Substitutions in a minibinder against an Anaerolineales DUF402 protein

The target is a DUF402 domain-containing protein from an Anaerolineales bacterium.

Target sequence: MRPRATAQSWRIKPMPAQTHALLIAGTYSSQEMQQIALGFIPVDQQDRWFLYFADGWLHVHRSWTGTCIFQLQLTPAEDGGFQTETLIVNRDPAEYRMTDDEYNVALVSYLIDHLLLNRFAELPLPGKMSDADAARHRQHVMGSKPGGSIRLNIVNGQ

Starting binder: QSRREEIKRELRRIYRELERILRDLRRTRGSRELIEAIEELLRVIREFLEQPPPSESYEEYSEWEDQDVFEYVKWKSREVREYYERLR

A model of the two together, with the target as the first chain:
């Protein structure tokens, strides 16, 4: 069982005032929610995301910058599972410039499936792109090189 | 395009500063941990500088990616510099 992430587990920035809200439909079983609630704490520089769950919201951050990209509301359902409601997306163009709602929903769904539920899922791509652009995009979003690197948080002792 | 070139210029400046610090640490047998942290950061910068430019159709999306790398490098190089100054 991986350690549970909290707001203090990583350096983060707040969601800025410029946002866009979507209502999305989705459900997770109680077993899936147990894994989602653990979040994801980066281990090395190839991990590009930090996720934590608190007070009904899954907070989704870039690990390299701490930028908050998404906040996803998850509320209890009558069957013992959870359902998605609001997805809040960062819309400060200095921090995040992807405004395609379908892409952003697909990305947050991918991150949950891949990082939190350990399922095979295909990384979404924003529209049609050459093989070179797709490779660049994958590298940026998720990294592509398994870490053996020295951690760069030299001053972040307990 | 001009934003990407601006970022590249800034990353090259940071690269040269980190190289100077690395040379000093190697000469004075400084912290192994700091040497390794700098070497990794130089690798991140080098990989960015050597990647092919994005196509025109991807250019808008690449600006967020470029900025993400740039902010990371600025943050981590500042931490390296501060640690280095404290060890002197």
């Amino acid at each position: 069982m991986r350690p549970r992430a909290t707001a203090q587990s990583w350096r983060i920035k707040p969601m800025p005032a410029q946002t866009h809200a979507l209502l999305i439909a989705g459900t997770y079983s109680s077993q899936e929610m147990q894994q989602i609630a653990l979040g994801f704490i980066p281990v090395d520089q190839q991990d590009r995301w930090f996720l934590y769950f608190a007070d009904g919201w899954l907070h989704v951050h870039r690990s390299w910058t701490g930028t908050c990209i998404f906040q996803l509301q998850l509320t209890p359902a009558e069957d013992g599972g959870f359902q998605t409601e609001t997805l809040i997306v960062n819309r400060d163009p200095a921090e995040y410039r992807m405004t395609d709602d379908e892409y952003n929903v697909a990305l947050v769904s991918y991150l949950i499936d891949h990082l939190l539920l350990n399922r095979f899922a295909e990384l979404p791509l924003p529209g049609k792109m050459s093989d070179a652009d797709a490779a660049r995009h994958r590298q940026h979003v998720m990294g592509s090189k398994p870490g053996g690197s020295i951690r760069l948080n030299i001053v972040n002792g307990q | 395009q001009s934003r990407r070139e601006e970022i590249k210029r800034e990353l090259r400046r940071i690269y040269r500063e980190l190289e100077r610090i690395l040379r000093d640490l190697r000469r004075t047998r400084g912290s192994r941990e700091l040497i390794e942290a700098i070497e990794e950061l130089l690798r991140v910068i080098r990989e960015f500088l050597e990647q092919p430019p994005p196509s025109e159709s991807y250019e808008e999306y690449s600006e967020w990616e470029d900025q993400d790398v740039f902010e990371y490098v600025k943050w981590k190089s500042r931490e390296v510099r501060e640690y280095y100054e404290r060890l002197r």

All structures are computer models, and every effect on binding is predicted from them rather than measured.

Trial 1 puts tyrosine in place of Ser57 and methionine in place of Tyr72 in the starting binder, the initial reference, and predicted binding is about the same. Position 57 only grazes the target with either side chain. Met72 still lies against the target's Trp64 but loses Leu152 as the binder shifts, so the tyrosine seems dispensable. Neither substitution is kept.

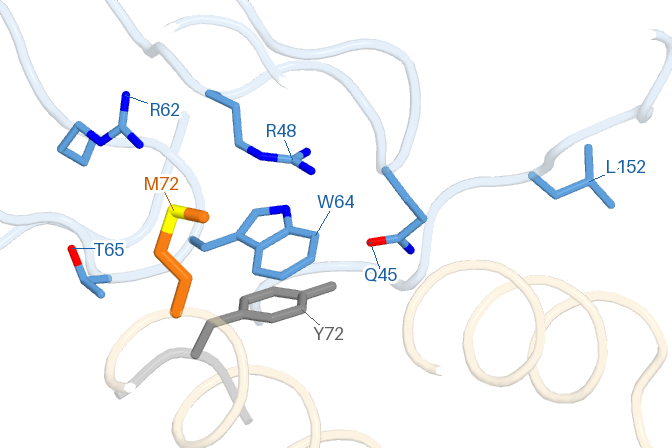
Methionine in place of Tyr72 near the target's Trp64 and Leu152, with the old side chain gray, the new one orange and target residues blue. The close-ups each come from a single predicted structure, whose polar contacts are dashed; only those that persist from model to model count as bonds in the text.

In trial 2, swapping in alanine for Asp68 and aspartate for Glu79 is predicted to leave a weaker binder. Asp68 forms a salt bridge with the target's Arg62 and rests against His140, and alanine, small and uncharged, does neither. The shorter Asp79 also loses the target's Val155. The missing charge pair is a plausible cause, though the two substitutions cannot be separated.

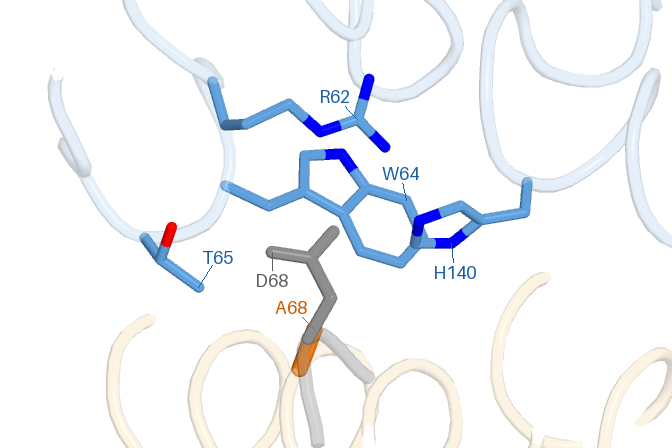
Alanine in place of Asp68, with the target's Arg62, Trp64, Thr65 and His140.

After trial 3 puts methionine in place of Gln51 and aspartate in place of both Glu60 and Glu65, predicted affinity is lower. Met51 stays against the target's Arg136 but gives up glutamine's hydrogen bond to it. Asp65 gains a hydrogen bond to the target's His140 yet no longer reaches Arg136, while position 60 remains peripheral. A poorer hold on that arginine may explain the decline.

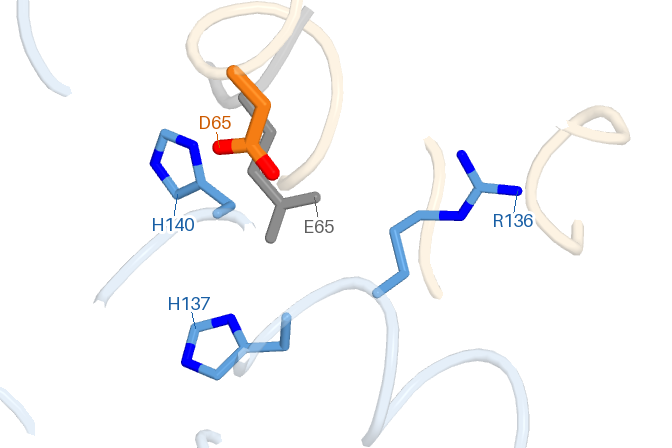
Aspartate in place of Glu65, with the target's Arg136, His137 and His140.

Once trial 4 puts tyrosine in place of Leu41, glutamate in place of Pro52 and glutamine in place of Trp75, the binder is expected to grip more loosely than the reference. Trp75 lies against the target's Arg11, and aromatic rings make good partners for arginine; glutamine merely brushes it. Tyr41 adds little. Glu52 preserves the backbone hydrogen bond to the target's Arg136, but lacks the ring with which proline restrains a loop.

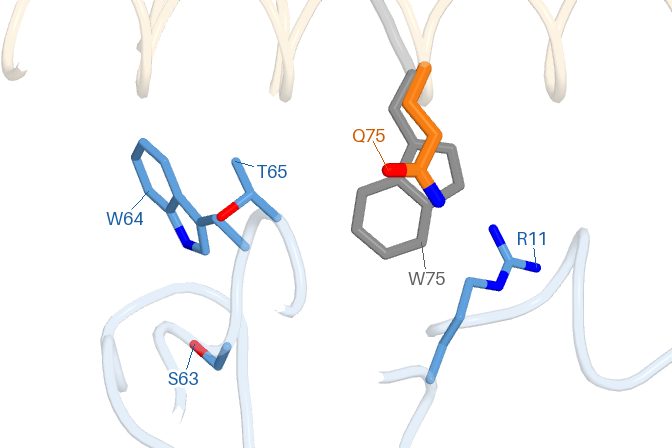
Glutamine in place of Trp75, with the target's Arg11, Trp64 and Thr65.

Trial 5, with glutamine in place of Glu65 and tyrosine in place of Trp75, is predicted to bind more tightly and becomes the reference. In a shifted pose, Gln65 hydrogen-bonds to the target's Arg136, which glutamate only leaned on, and stays against His140. Tyr75 keeps an aromatic ring on the target's Arg11. Either substitution could supply the gain.

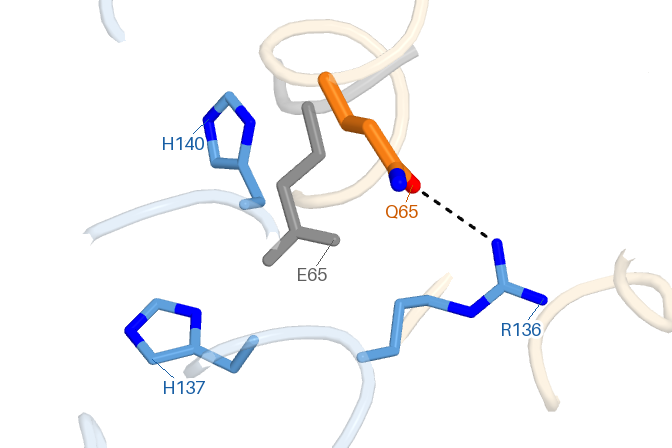
Glutamine in place of Glu65, with the target's Arg136, His137 and His140.

In trial 6, swapping in aspartate for Pro52, leucine for Trp64 and asparagine for Val69 leaves a far weaker binder in the prediction. The binder's Trp64 spans the target's Arg62, Tyr96, Met98, His140 and Val141, whereas leucine reaches only Tyr96 and Arg97, suggesting that this site needs a broad side chain. Asn69 gains a hydrogen bond to the target's Arg48 and Asp52 retains the backbone bond to Arg136, but the pose moves and the binder's Gln65 loses its bond to that same Arg136.

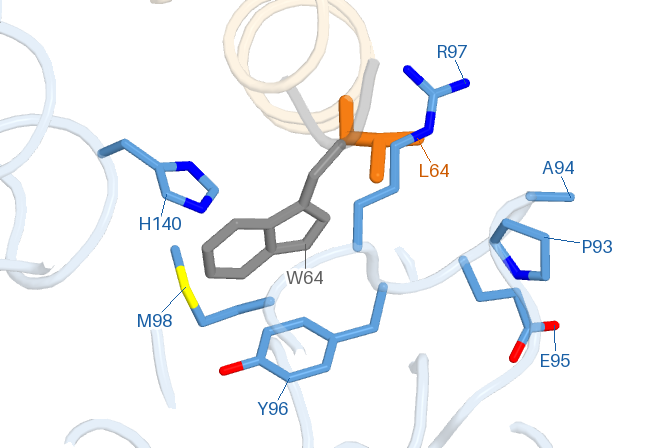
Leucine in place of the binder's Trp64, with the target's Tyr96, Arg97, Met98 and His140.

After trial 7 puts tyrosine in place of Pro52, alanine in place of Tyr61 and aspartate in place of Gln65, predicted affinity is far lower. The variant cannot be placed reliably, so its contacts are unknown. It removes the loop proline, the ring that covers the target's Met98 and the amide that bonds to Arg136, and any of these could matter.

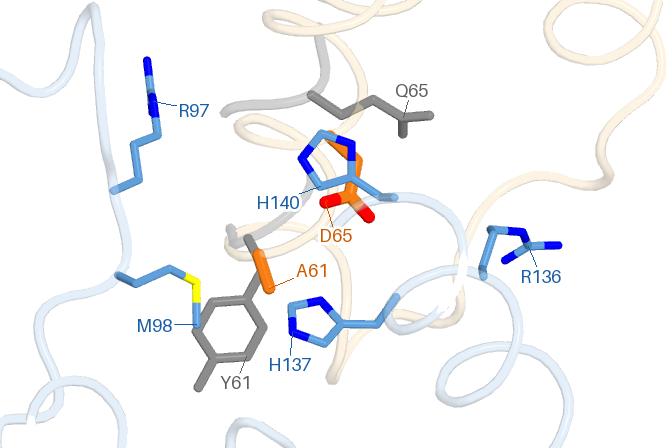
Aspartate in place of Gln65 and alanine in place of Tyr61, with the target's Met98, Arg136 and His140.

Once trial 8 puts asparagine in place of Glu60 and serine in place of Gln65, the modelled grip is looser than the reference's. Position 60 only skims the target's Arg97 before and after. Ser65 still meets the target's His140 but loses the hydrogen bond to Arg136. As with aspartate in trial 3, the side chain appears too short to serve both.

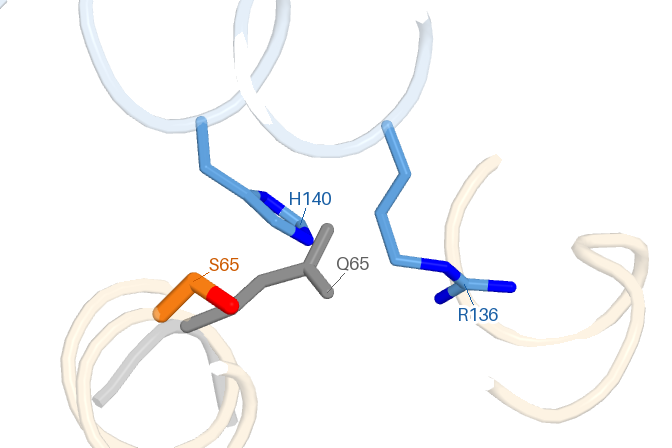
Serine in place of Gln65, with the target's Arg136 and His140.

Trial 9, with glutamine in place of Arg4, phenylalanine in place of Glu40 and asparagine in place of Asp68, is predicted to bind more loosely. Gln4 removes a positive charge near the target's Arg136. Phe40 spreads over the target's Gln45, Gln46 and Trp64 but loses glutamate's hydrogen bond to Gln45. Asn68 resembles aspartate in shape yet cannot form its salt bridge with the target's Arg62, which, alongside trial 2, suggests that the charge matters.

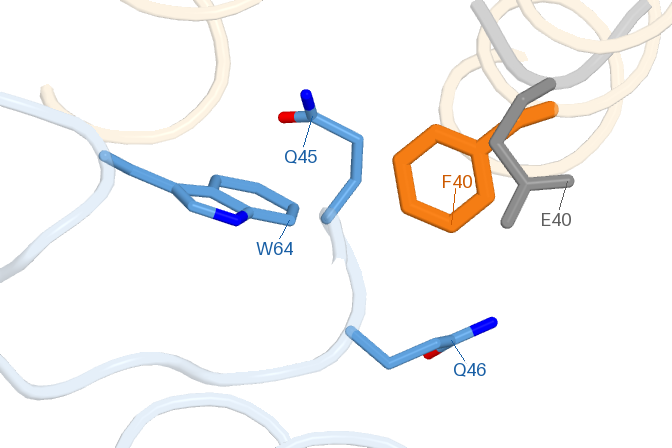
Phenylalanine in place of Glu40, with the target's Gln45, Gln46 and Trp64.

In trial 10, swapping in alanine for Gln51, tryptophan for Tyr58 and arginine for Glu63 is predicted to leave an about equally good binder, and the reference stands. Ala51 gives up the hydrogen bond to the target's Arg136, and Arg63 the salt bridge with Arg97. Trp58 trades the target's Arg136 and His137 for Pro126, Gly127 and a hydrogen bond to the Lys128 backbone, while the binder's Tyr61 picks up His137. The new contacts may offset the losses.

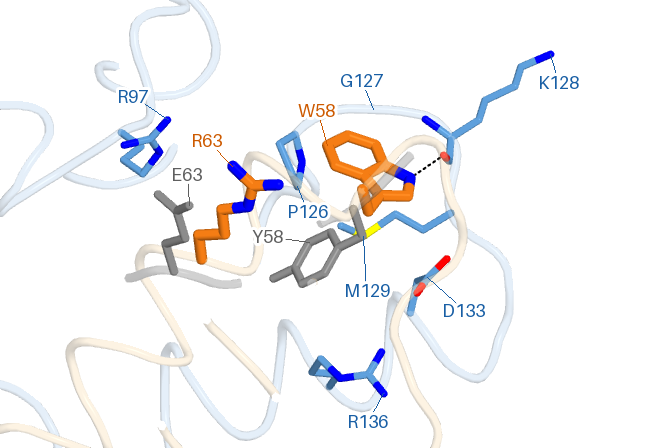
Tryptophan in place of Tyr58 and arginine in place of Glu63, with the target's Arg97, Pro126, Lys128 and Met129.

After trial 11 puts serine in place of Pro52, valine in place of Pro53 and tryptophan in place of Pro54, predicted affinity is far lower. No dependable pose emerges. In the reference, this loop meets the target's Arg136 through the backbone of Pro52 and the ring of Pro54. Consecutive prolines stiffen a chain, so replacing them may cost the loop the shape that fits the arginine.

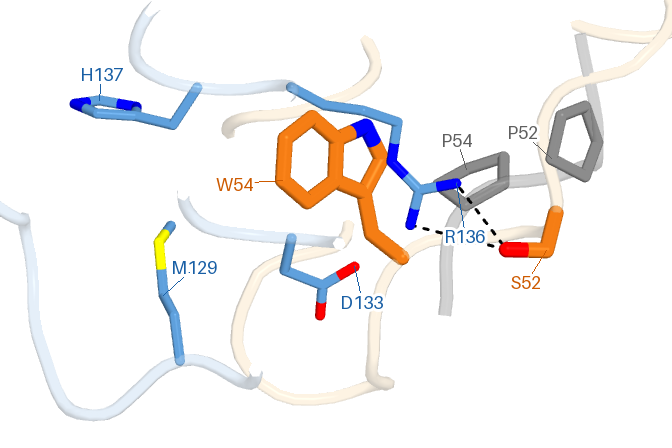
Tryptophan in place of Pro54 and serine in place of Pro52, with the target's Asp133, Arg136 and His137.

Once trial 12 puts alanine in place of Ser62, glutamate in place of Asp68 and histidine in place of Tyr72, the binder is expected to grip more tightly, and it becomes the reference. The longer Glu68 keeps the salt bridge with the target's Arg62, lies against Thr65 and hydrogen-bonds to His140. His72 stays on the target's Trp64 and adds a hydrogen bond to Gln45. Ala62 makes little contact but may steady its helix. The pose shifts too, so the credit belongs to the set.

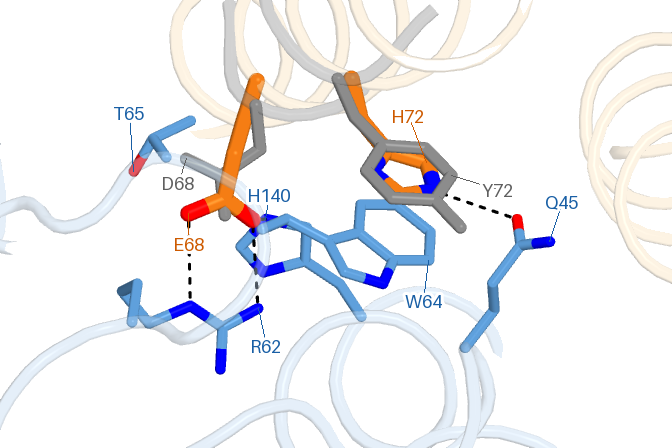
Glutamate in place of Asp68 and histidine in place of Tyr72, with the target's Gln45, Arg62, Trp64 and His140.

Trial 13, with phenylalanine in place of Leu11, methionine in place of Ala37 and glutamate in place of Gln51, is predicted to bind much like the reference and is not kept. Position 11 stays clear of the target, and Met37 loses alanine's backbone hydrogen bond to the target's Gln45. Glu51 turns a hydrogen bond with the target's Arg136 into a salt bridge, but the binder's Gln65 loses its own bond there, so the changes may cancel.

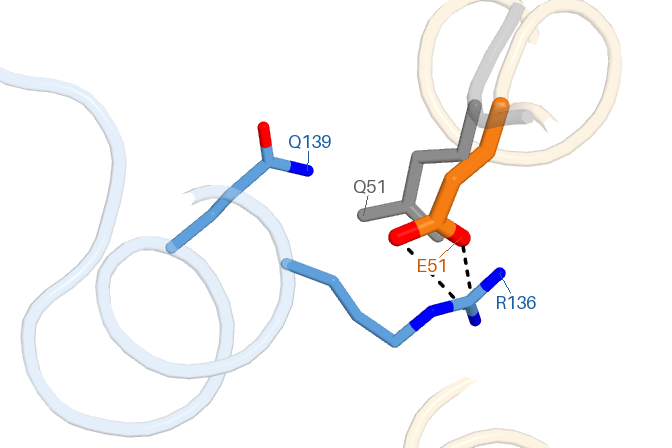
Glutamate in place of Gln51, with the target's Arg136 and Gln139.

In trial 14, swapping in glutamine for Glu40, glutamate for Arg43 and asparagine for Glu47 is predicted to leave a stronger binder, which becomes the reference. Glu40 sits close to the target's Asp44, a like charge. Neutral Gln40 hydrogen-bonds to that aspartate and to the backbone of the target's Gln45. Glu43 makes no lasting contact and Asn47 gives up a hydrogen bond to the target's Gln139, so position 40 is the likeliest source of the gain, although it is not tested alone.

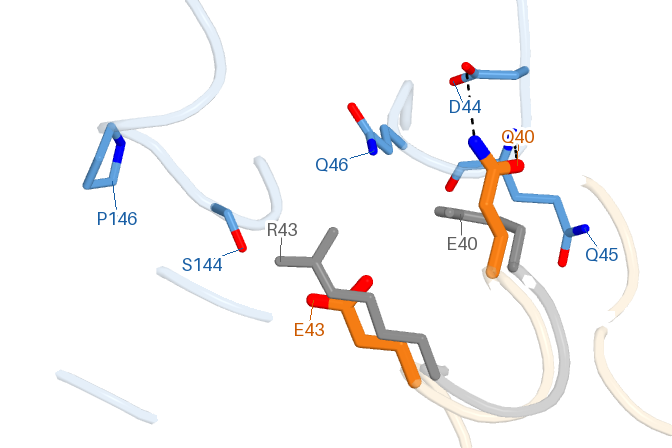
Glutamine in place of Glu40 and glutamate in place of Arg43, with the target's Asp44, Gln45 and Gln46.

After trial 15 puts glutamine in place of Asn47 and leucine in place of Gln65, predicted affinity is far lower. Gln47 gains hydrogen bonds to the target's Gln139 and Ser144, but Leu65 keeps only His140 and loses Arg136, possibly because a nonpolar branch suits that charged neighbor poorly. Elsewhere, the binder's Gln40 loses its bond to the target's Asp44, and the binder's Glu60 and Tyr61 lose contacts with Arg97.

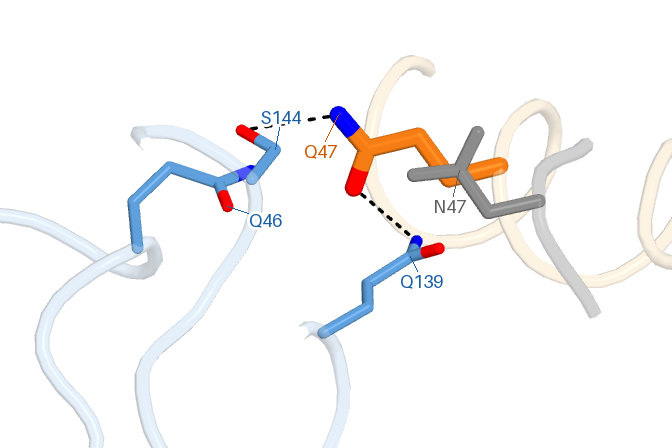
Glutamine in place of Asn47, with the target's Gln46, Gln139 and Ser144.

Once trial 16 puts alanine in place of Pro52 and tryptophan in place of Val69, the modelled grip is far looser than the reference's. Ala52 retains the backbone bond to the target's Arg136, and Trp69 settles against the target's Trp64 and Gln139, where valine hardly reaches. The binder's Gln40 loses its bond to Asp44, but the contacts do not explain so large a drop. A floppier loop or crowding by tryptophan might.

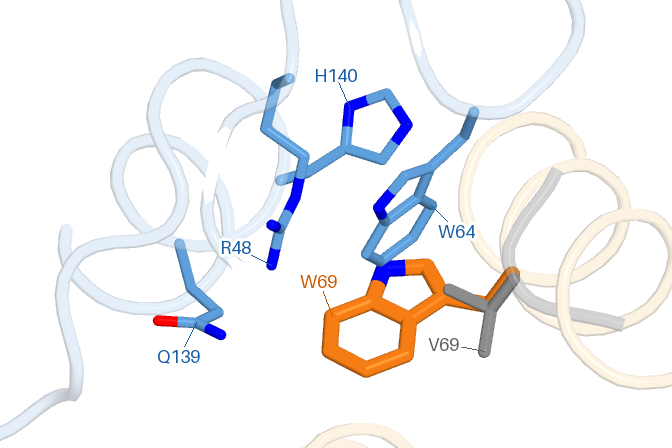
Tryptophan in place of Val69, with the target's Arg48, Trp64, Gln139 and His140.

Trial 17, with glutamine in place of Leu41, glycine in place of Glu63 and arginine in place of Lys76, is predicted to bind more loosely. Leu41 and Lys76 both rest on the target's Gln45; Gln41 hydrogen-bonds to it instead, Arg76 loses touch, and the binder's Ala37 and Gln40 lose their bonds to Gln45 and Asp44 respectively. Gly63 drops the salt bridge with the target's Arg97. Trial 10 loses that bridge with no net penalty, so glycine's tendency to weaken helices or the disturbance around Gln45 may matter more.

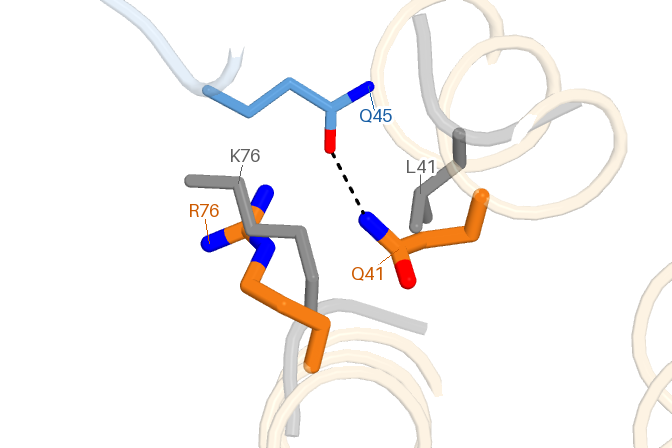
Arginine in place of Lys76 and glutamine in place of Leu41, with the target's Gln45.

In trial 18, swapping in leucine for Trp64, methionine for Asp66 and lysine for Glu68 is predicted to leave a far weaker binder. Its position on the target is uncertain. In the reference, the binder's Trp64 bonds to the backbone of the target's Glu95 and lies against Tyr96, Arg97 and His140, while Asp66 and Glu68 pair with the target's Arg136 and Arg62. The variant removes the large ring and both salt bridges, and probably sets a positive charge beside Arg62.

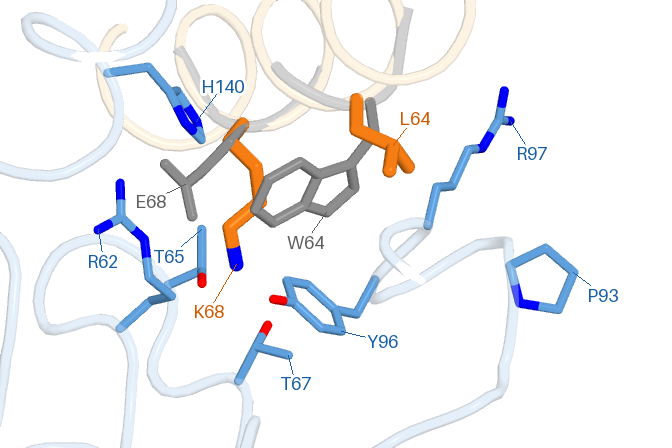
Leucine in place of Trp64 and lysine in place of Glu68, laid onto the reference's pose, with the target's Arg62, Tyr96, Arg97 and His140.

The best design is that of trial 14, which carries Gln65 and Tyr75 from trial 5, Ala62, Glu68 and His72 from trial 12, and its own Gln40, Glu43 and Asn47. It is predicted to bind far better than the starting binder, with a confidently modelled interface.

Final binder: QSRREEIKRELRRIYRELERILRDLRRTRGSRELIEAIEQLLEVIRNFLEQPPPSESYEEYAEWQDQEVFEHVKYKSREVREYYERLR

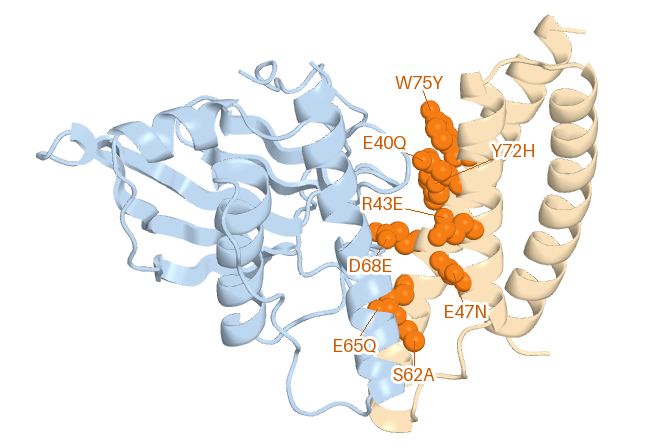
The final complex, with the target pale blue, the binder pale orange and side chains that differ from the start as orange spheres.

The predictions favor an interface carried by the binder's third helix and the loop before it, though every trial combines substitutions and each preference is therefore an inference. On that helix, they favor tryptophan at 64 against the target's Tyr96 and His140, an acid at 68 for Arg62, with glutamate in the best design, and glutamine at 65 to span Arg136 and His140. Aromatic rings suit binder positions 58 and 61, near the target's Met129 and Met98, and 75, against Arg11. They also favor keeping the loop prolines and Asp66 around the target's Arg136, a neutral amide at 40 beside its Asp44, and histidine at 72 facing its Gln45. Binder positions 51 and 57 appear more tolerant.

The predictions argue against replacing Pro52, shrinking the binder's Trp64, putting a short or nonpolar side chain at 65, and neutralizing or reversing the charge at 68. Both replacements of Val69 also fare badly, though each accompanies the loss of Pro52. Added contacts at binder positions 47 and 69 do not by themselves signal better predicted binding.